The target was an SCP2 domain-containing protein from a Gammaproteobacteria bacterium.

Target sequence: MDGKQVNKMADQRQAGTSYQLAQEIFVQGLAGDPANREFMGRHNRTIQFEIEGEPPFIVEVRDGRVAMREGVLADPDLGVKANPDVFRQVFRGLMSPGEAWMDDKWWVGGAFSDYVGTSWMMRLIKAGIRSRMQQIW

Starting nanobody, numbered sequentially along the chain: EVQLVESGGGLVQPGGSLRLSCAASGYPVSSNTMGWYRQAPGKGREFVAAITSGGYTVYADSVKGRFTISRDNSKNTVYLQMNSLRAEDTAVYYCAAIFWGRSWITYWGQGTQVTVSS

The predicted pose of the binder on its target:
Amino acid sequence: MDGKQVNKMADQRQAGTSYQLAQEIFVQGLAGDPANREFMGRHNRTIQFEIEGEPPFIVEVRDGRVAMREGVLADPDLGVKANPDVFRQVFRGLMSPGEAWMDDKWWVGGAFSDYVGTSWMMRLIKAGIRSRMQQIW
Amino acid sequence: EVQLVESGGGLVQPGGSLRLSCAASGYPVSSNTMGWYRQAPGKGREFVAAITSGGYTVYADSVKGRFTISRDNSKNTVYLQMNSLRAEDTAVYYCAAIFWGRSWITYWGQGTQVTVSS
Repeated sequence: MDGKQVNKMADQRQAGTSYQLAQEIFVQGLAGDPANREFMGRHNRTIQFEIEGEPPFIVEVRDGRVAMREGVLADPDLGVKANPDVFRQVFRGLMSPGEAWMDDKWWVGGAFSDYVGTSWMMRLIKAGIRSRMQQIW
Repeated sequence: EVQLVESGGGLVQPGGSLRLSCAASGYPVSSNTMGWYRQAPGKGREFVAAITSGGYTVYADSVKGRFTISRDNSKNTVYLQMNSLRAEDTAVYYCAAIFWGRSWITYWGQGTQVTVSS
């Protein structure tokens, strides 16, 4: 078995790696910074994340708070589908979520995925990244 | 046209087992995420289990270790093996086919009743 096959097996066994990064950004960063609470409170939305080869997970934003769990909602308000490399680049601040969306590198859908709803979600992600980076620098 | 037909429900004693089937037509079950959801009287539908197009499975905490989702692409059918059934598993069980790319569309079966009663 060459190193590429071992690396693919190790990547698959890192189930929840995107989940852990999302938790860092949404729970520790976004929700952990009181400056974000008014903006978070403007909408109550569920966001479904489907990351290729990883456990799907749900981010619920409700009354200015965030909760996360693994699972698949049948009718989420918003949804994001991405490969894990694009997800990590966005959630580590190496690629903006707007660029990923405009360049078709990840997909956004759901009942509230119009320009306003998608922009609100993108701003949440950017705010979470900004707050988290301020915490660890 | 996408159609999903559940079968295999019934009355079973606590600790018993059932296997639910979801036969799909007009849609390959390997193409997108397939899921099982359940609804108890007076409650909303809740997630039970899903299998992604790539074959990754995910379960609600309340059913982990007791339920197994699988699919047979040659029969275009998704299964839910339910073991160690409890009274709180009583519900109508629905199969769902979840399509999403640029838009999100969910197709539902009509449901199959599972009753766990002594």

All structures were modeled, so every effect on binding is a prediction rather than a measurement.

In the first trial, Trp104Tyr in the binder's CDR3 left predicted binding essentially unchanged. The tryptophan had rested against target Gln48, Pro76 and Gly79, whereas the smaller tyrosine reached only Pro76. The lost contacts apparently contributed little, and the starting design remained the running best.

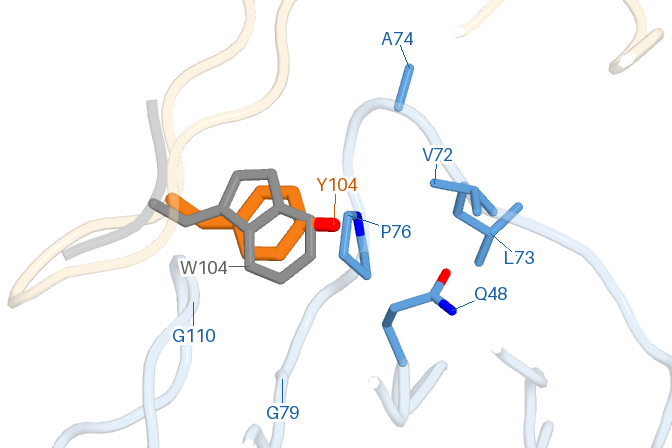
Trp104Tyr near target Gln48, Pro76 and Gly79, with the old side chain gray, the new one orange and target residues blue. In every panel, a dashed line is a polar contact in that particular model; a bond that most other predictions lack is treated as absent in the text.

Tyr56Arg, in CDR2, was predicted to improve binding. Tyrosine had lain against Glu54 in a target loop, and arginine kept that contact while extending to Pro55. A flexible, positive side chain may suit this acidic loop better than a bulky ring, although no salt bridge was seen. The change was carried forward.

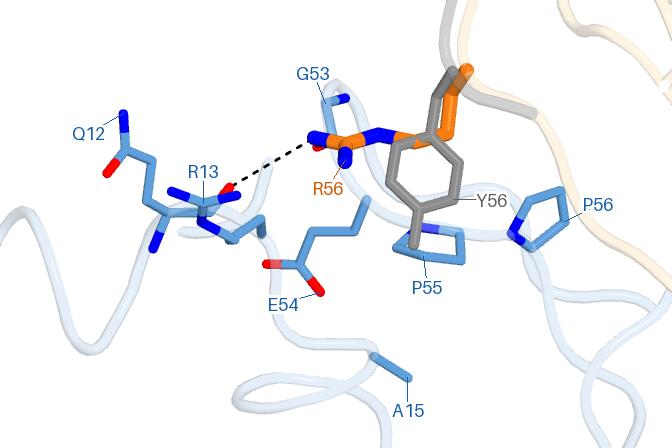
Tyr56Arg beside target Gly53, Glu54, Pro55 and Pro56.

With Val58Ala in CDR2 and Ser103Pro in CDR3, predicted binding was stronger. Alanine retained valine's contacts with target Pro56 and Glu70 but not Gly71, while neither residue at binder position 103 steadily touched the target. Elsewhere, binder Arg56 reached target Gly53, the Tyr59 backbone formed a hydrogen bond to target Glu70, and Arg102 formed one to the backbone of target Val108. Binder Trp100 lost a hydrogen bond to target Glu50, and Trp104 lost contact with target Gln48. Alanine may have let CDR2 settle closer and proline may have stiffened CDR3, but their effects could not be separated. Both entered the running best.

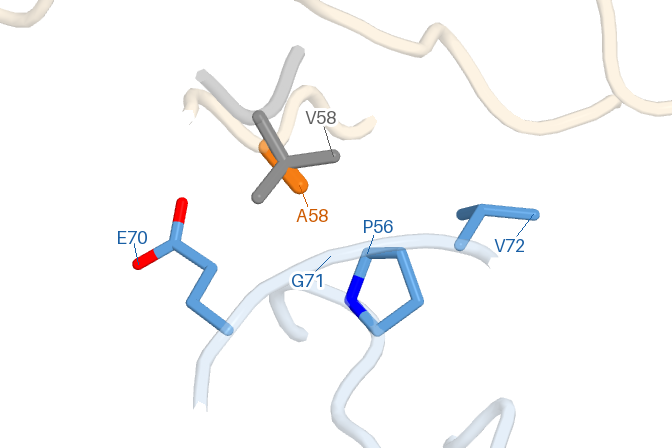
Val58Ala beside target Pro56, Glu70, Gly71 and Val72.

Ile105Thr made no appreciable difference to predicted binding. This CDR3 position had no steady contact with the target before or after, which probably explains its tolerance of a polar residue. Binder Trp100 gained a contact with target Gly79, but the change was not kept.

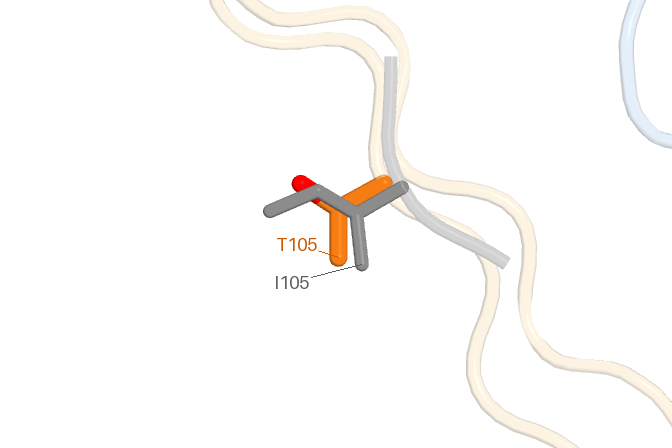
Ile105Thr, with no target residue close enough to be drawn.

After Tyr59Phe in CDR2, predicted binding was about the same. Both residues formed a hydrogen bond to target Glu70 through their backbone, so removing the side-chain hydroxyl left that interaction intact. Tyrosine was retained.

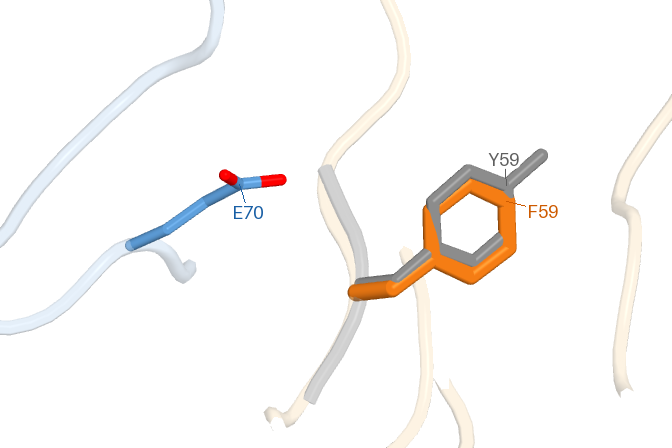
Tyr59Phe near target Glu70.

Ala58Thr was predicted to impair binding. Threonine still touched target Pro56 but no longer Glu70. Binder Arg56 also lost its contact and hydrogen bond with target Gly53, and the Tyr59 backbone lost its bond to target Glu70. The branched side chain, similar in shape to the original valine, may have held CDR2 away from the surface. Alanine stayed.

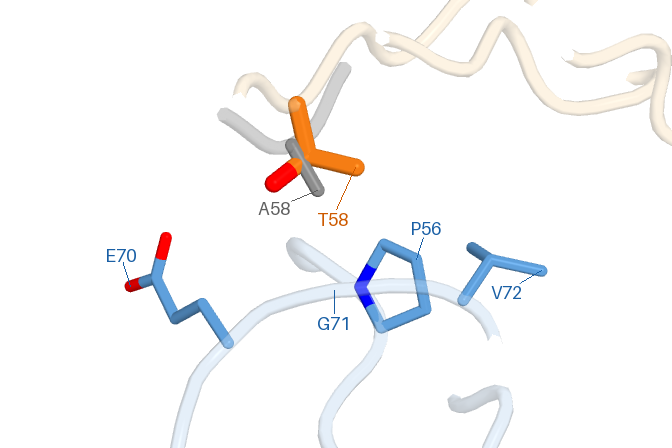
Ala58Thr beside target Pro56, Glu70, Gly71 and Val72.

Arg102Ile in CDR3 gave weaker predicted binding. Arginine had lain against target Trp107 and formed a hydrogen bond to the backbone of Val108 in the same strand. Isoleucine touched Trp107 and Gly109, but its side chain cannot donate a hydrogen bond. The added nonpolar contact apparently did not make up for that loss, and the change was discarded.

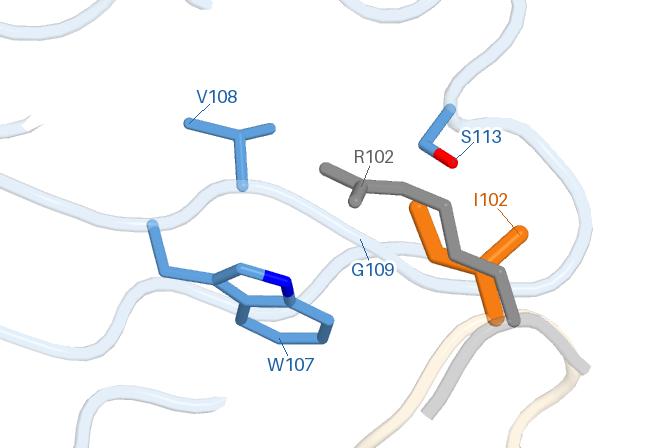
Arg102Ile beside target Trp107, Val108, Gly109 and Ser113.

With Arg56Ala, predicted binding was much stronger. Alanine gave up arginine's hydrogen bond to the backbone of target Gly53 yet stayed in contact with Gly53 and Glu54, and binder Trp100 gained contact with target Gly79. Positive charge was therefore not needed here. A methyl group may fit against this loop without the cost of ordering a long side chain. This design became the running best.

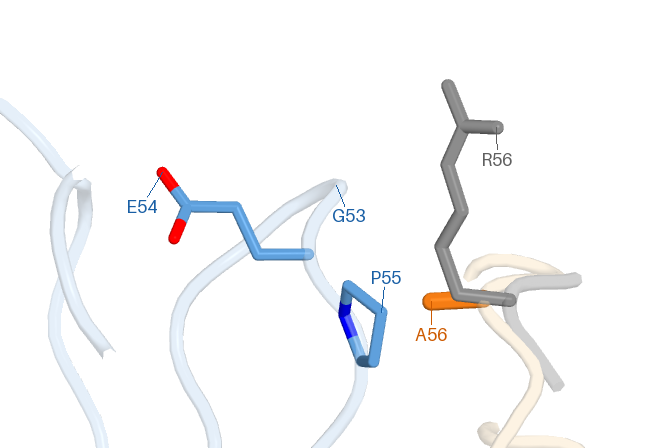
Arg56Ala beside target Gly53, Glu54 and Pro55.

Together, Gly101Phe and Trp104Ile in CDR3 had little effect on predicted binding. Glycine had made a backbone-to-backbone hydrogen bond with target Gly110, whereas phenylalanine only grazed Trp107 and Gly110. At binder position 104, isoleucine kept the contacts with target Pro76 and Gly110 but lost Gly79 and Gly109. The contacts did not explain why these losses were tolerated. Neither change was kept.

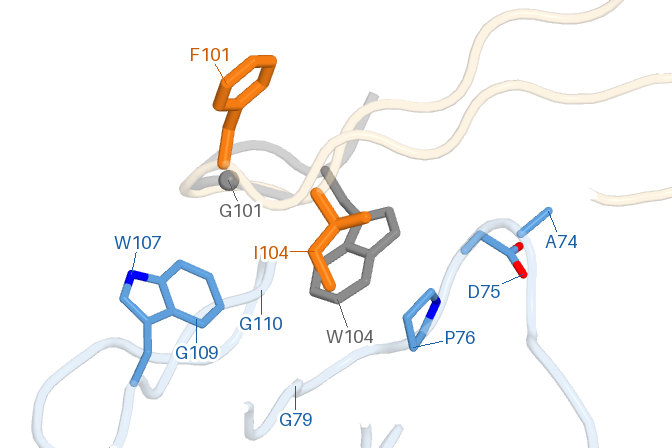
Gly101Phe and Trp104Ile near target Pro76, Gly79, Trp107, Gly109 and Gly110.

The pair Thr52Ser in CDR2 and Trp100Leu in CDR3 was predicted to impair binding severely. Threonine had sat against target Glu50 and Pro56, but serine only brushed Glu50. Tryptophan had covered target Gln48, Glu50, Gly79, Val80, Lys81 and Trp107, of which leucine reached only Glu50. Binder Gly101 also lost its hydrogen bond to target Gly110, and Trp104 lost contact with target Gly109. Removing the broad ring from these strands plausibly mattered, but the trial did not isolate it from the change at position 52. Both were dropped.

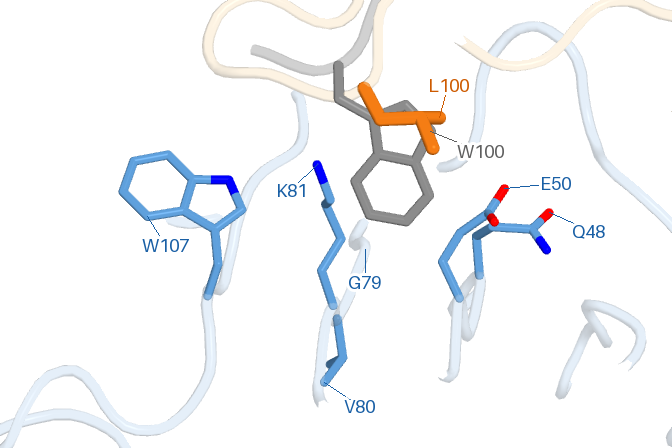
Trp100Leu beside target Gln48, Glu50, Gly79, Val80, Lys81 and Trp107.

Ala56Tyr, which restored the starting residue, made predicted binding much weaker. Tyrosine touched target Gly53 and Glu54 just as alanine had, and binder Trp104 even gained a hydrogen bond to the backbone of target Ala74, so the contacts did not account for the decline. The preference for alanine over arginine, and arginine over tyrosine, suggested that rigid bulk fits poorly beside this loop. Alanine was retained.

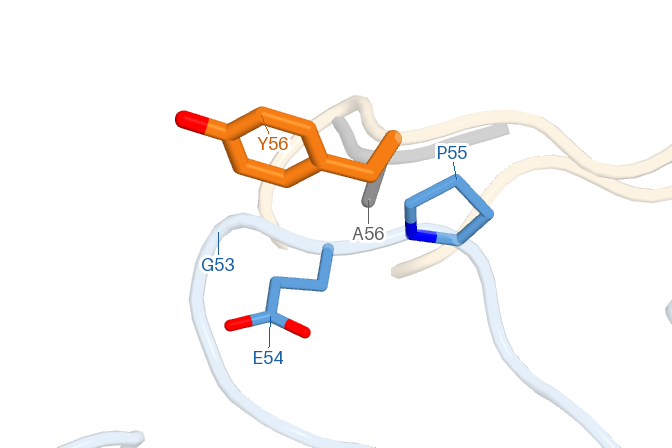
Ala56Tyr beside target Gly53, Glu54 and Pro55.

Predicted binding was far weaker with Ala50Met in CDR2. Alanine had rested against target Val72, and with methionine the complex could not be modeled reliably. Although methionine is also nonpolar, there was probably no room for its length. The running best was unchanged.

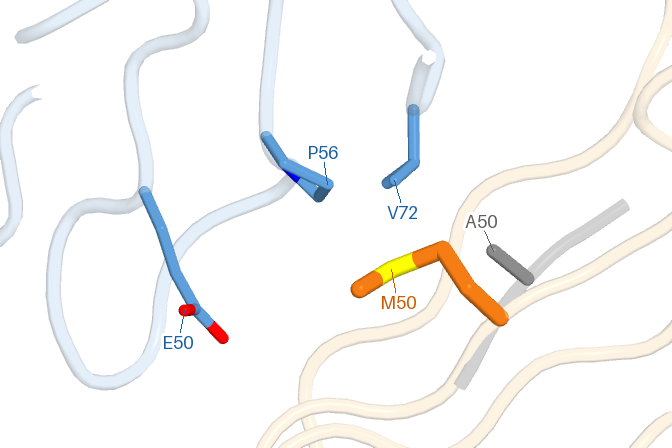
Ala50Met near target Glu50, Pro56 and Val72.

Ala58Asp was also predicted to impair binding greatly. Alanine had fitted against target Pro56 and Glu70, but no dependable binding arrangement emerged for aspartate. A larger, negative side chain would be expected to crowd this spot and repel Glu70. The change was not adopted.

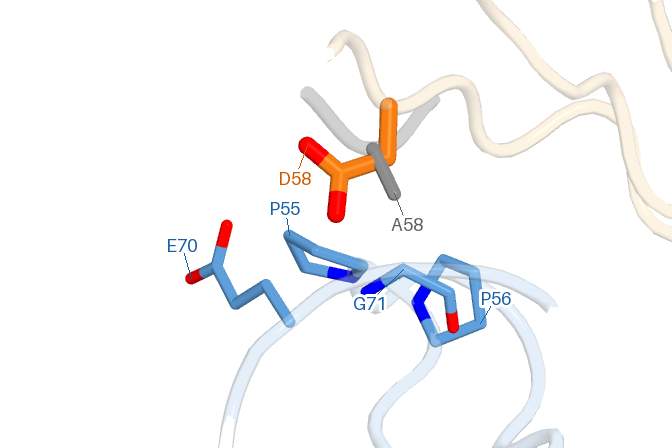
Ala58Asp near target Pro55, Pro56, Glu70 and Gly71.

When Ala58Pro was combined with Thr106Asp in CDR3, predicted binding was much weaker, and the binder's placement was uncertain. Proline could distort the backbone where alanine had met target Pro56 and Glu70. Aspartate could disrupt the hydrogen bond from threonine to the backbone of target Ala74 and would add negative charge near target Asp75. Either or both may have been responsible, and neither was kept.

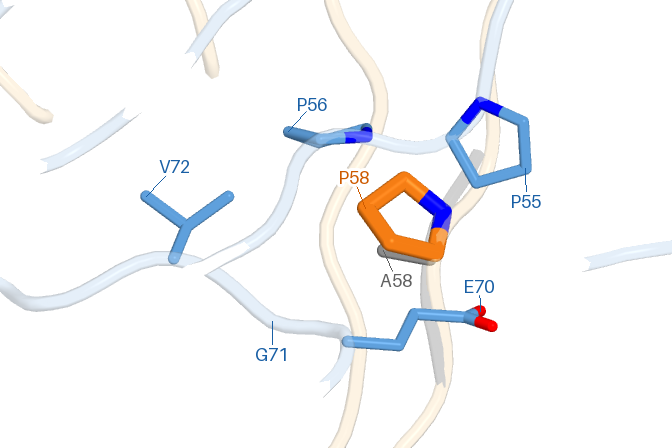
Ala58Pro, laid onto the earlier design's pose, near target Pro55, Pro56, Glu70, Gly71 and Val72.

Thr57Ala in CDR2 left predicted binding roughly level. Both residues made only marginal contact with target Pro55, Pro56 and Glu70, suggesting that this side chain contributed little despite its sensitive neighbors. Threonine stayed.

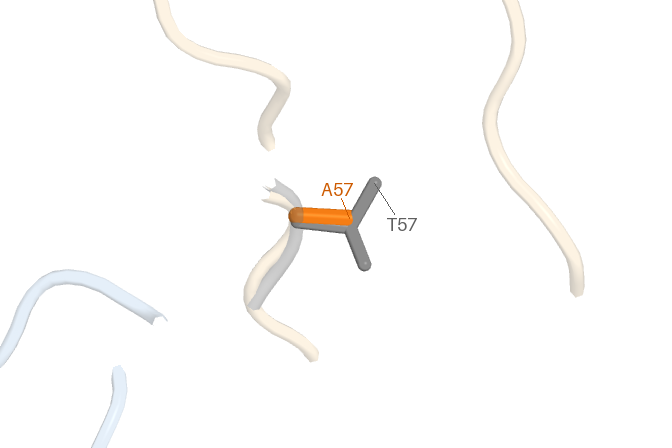
Thr57Ala, with no target residue close enough to be drawn.

Trp104Pro produced no clear shift in predicted binding. Of tryptophan's contacts with target Pro76, Gly79, Gly109 and Gly110, proline kept only Gly110, while binder Trp100 picked up Pro76. As with tyrosine and isoleucine, the result suggested that a large ring was dispensable here. The running best stood.

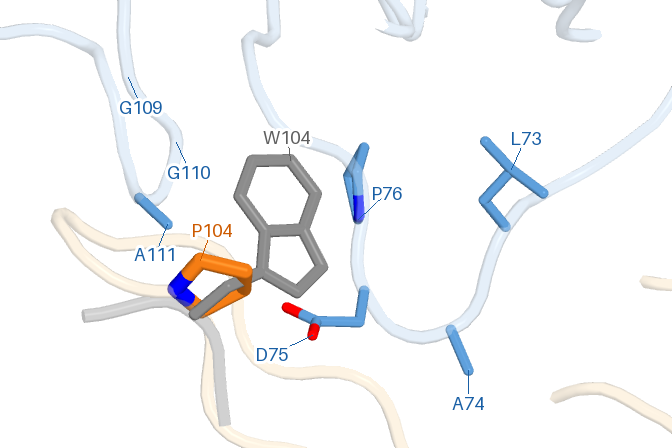
Trp104Pro near target Pro76, Gly109 and Gly110.

Thr52Lys was predicted to impair binding sharply. Threonine had fitted against target Glu50 and Pro56, whereas the lysine variant gave no reliable model of the complex. Lysine might in principle pair with Glu50, but the space was probably too tight for it. The change was discarded.

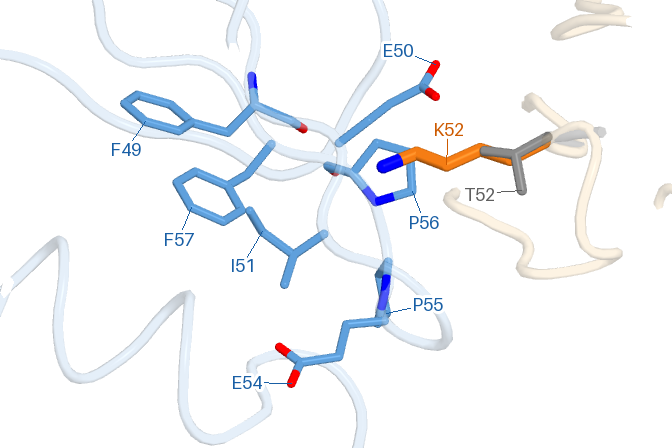
Thr52Lys, laid onto the earlier design's pose, near target Glu50, Glu54, Pro55 and Pro56.

The best design overall carried Tyr56Ala, Val58Ala and Ser103Pro. Its interface was modeled with confidence, and its predicted binding was much stronger than that of the starting nanobody.

Final sequence: EVQLVESGGGLVQPGGSLRLSCAASGYPVSSNTMGWYRQAPGKGREFVAAITSGGATAYADSVKGRFTISRDNSKNTVYLQMNSLRAEDTAVYYCAAIFWGRPWITYWGQGTQVTVSS

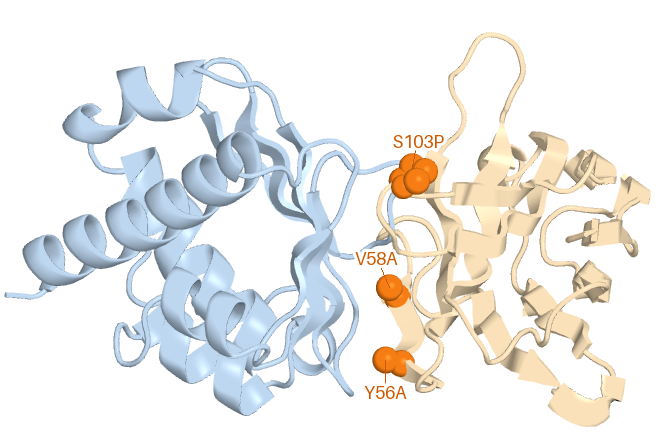
The final complex, with the target pale blue, the binder pale orange and side chains that differ from the start as orange spheres.

Against this target, the predictions favor a compact CDR2 face: alanine at binder position 50 against target Val72, threonine at 52 against Glu50 and Pro56, alanine at 56 against Gly53 and Glu54, and alanine at 58 against Pro56 and Glu70. In CDR3, they favor a hydrogen-bond donor such as Arg102, which bonded to the target's Val108 backbone and Ser113 in the final model. They also support keeping the broad ring of binder Trp100 across the target's strands and Thr106 at the target's Ala74 backbone, though neither was changed alone.

Further support came from untested binder positions: Thr33, Tyr37 and Phe47 surrounded target Val72, Trp108 met target Ala74, and Lys64 formed a salt bridge with target Glu70. Binder positions 57, 59, 104 and 105 tolerated the changes tried, as did 101 within a pair. The predictions argue against long side chains at binder positions 50 and 52, a bulky ring at 56, branching or negative charge at 58, and a purely nonpolar side chain at 102.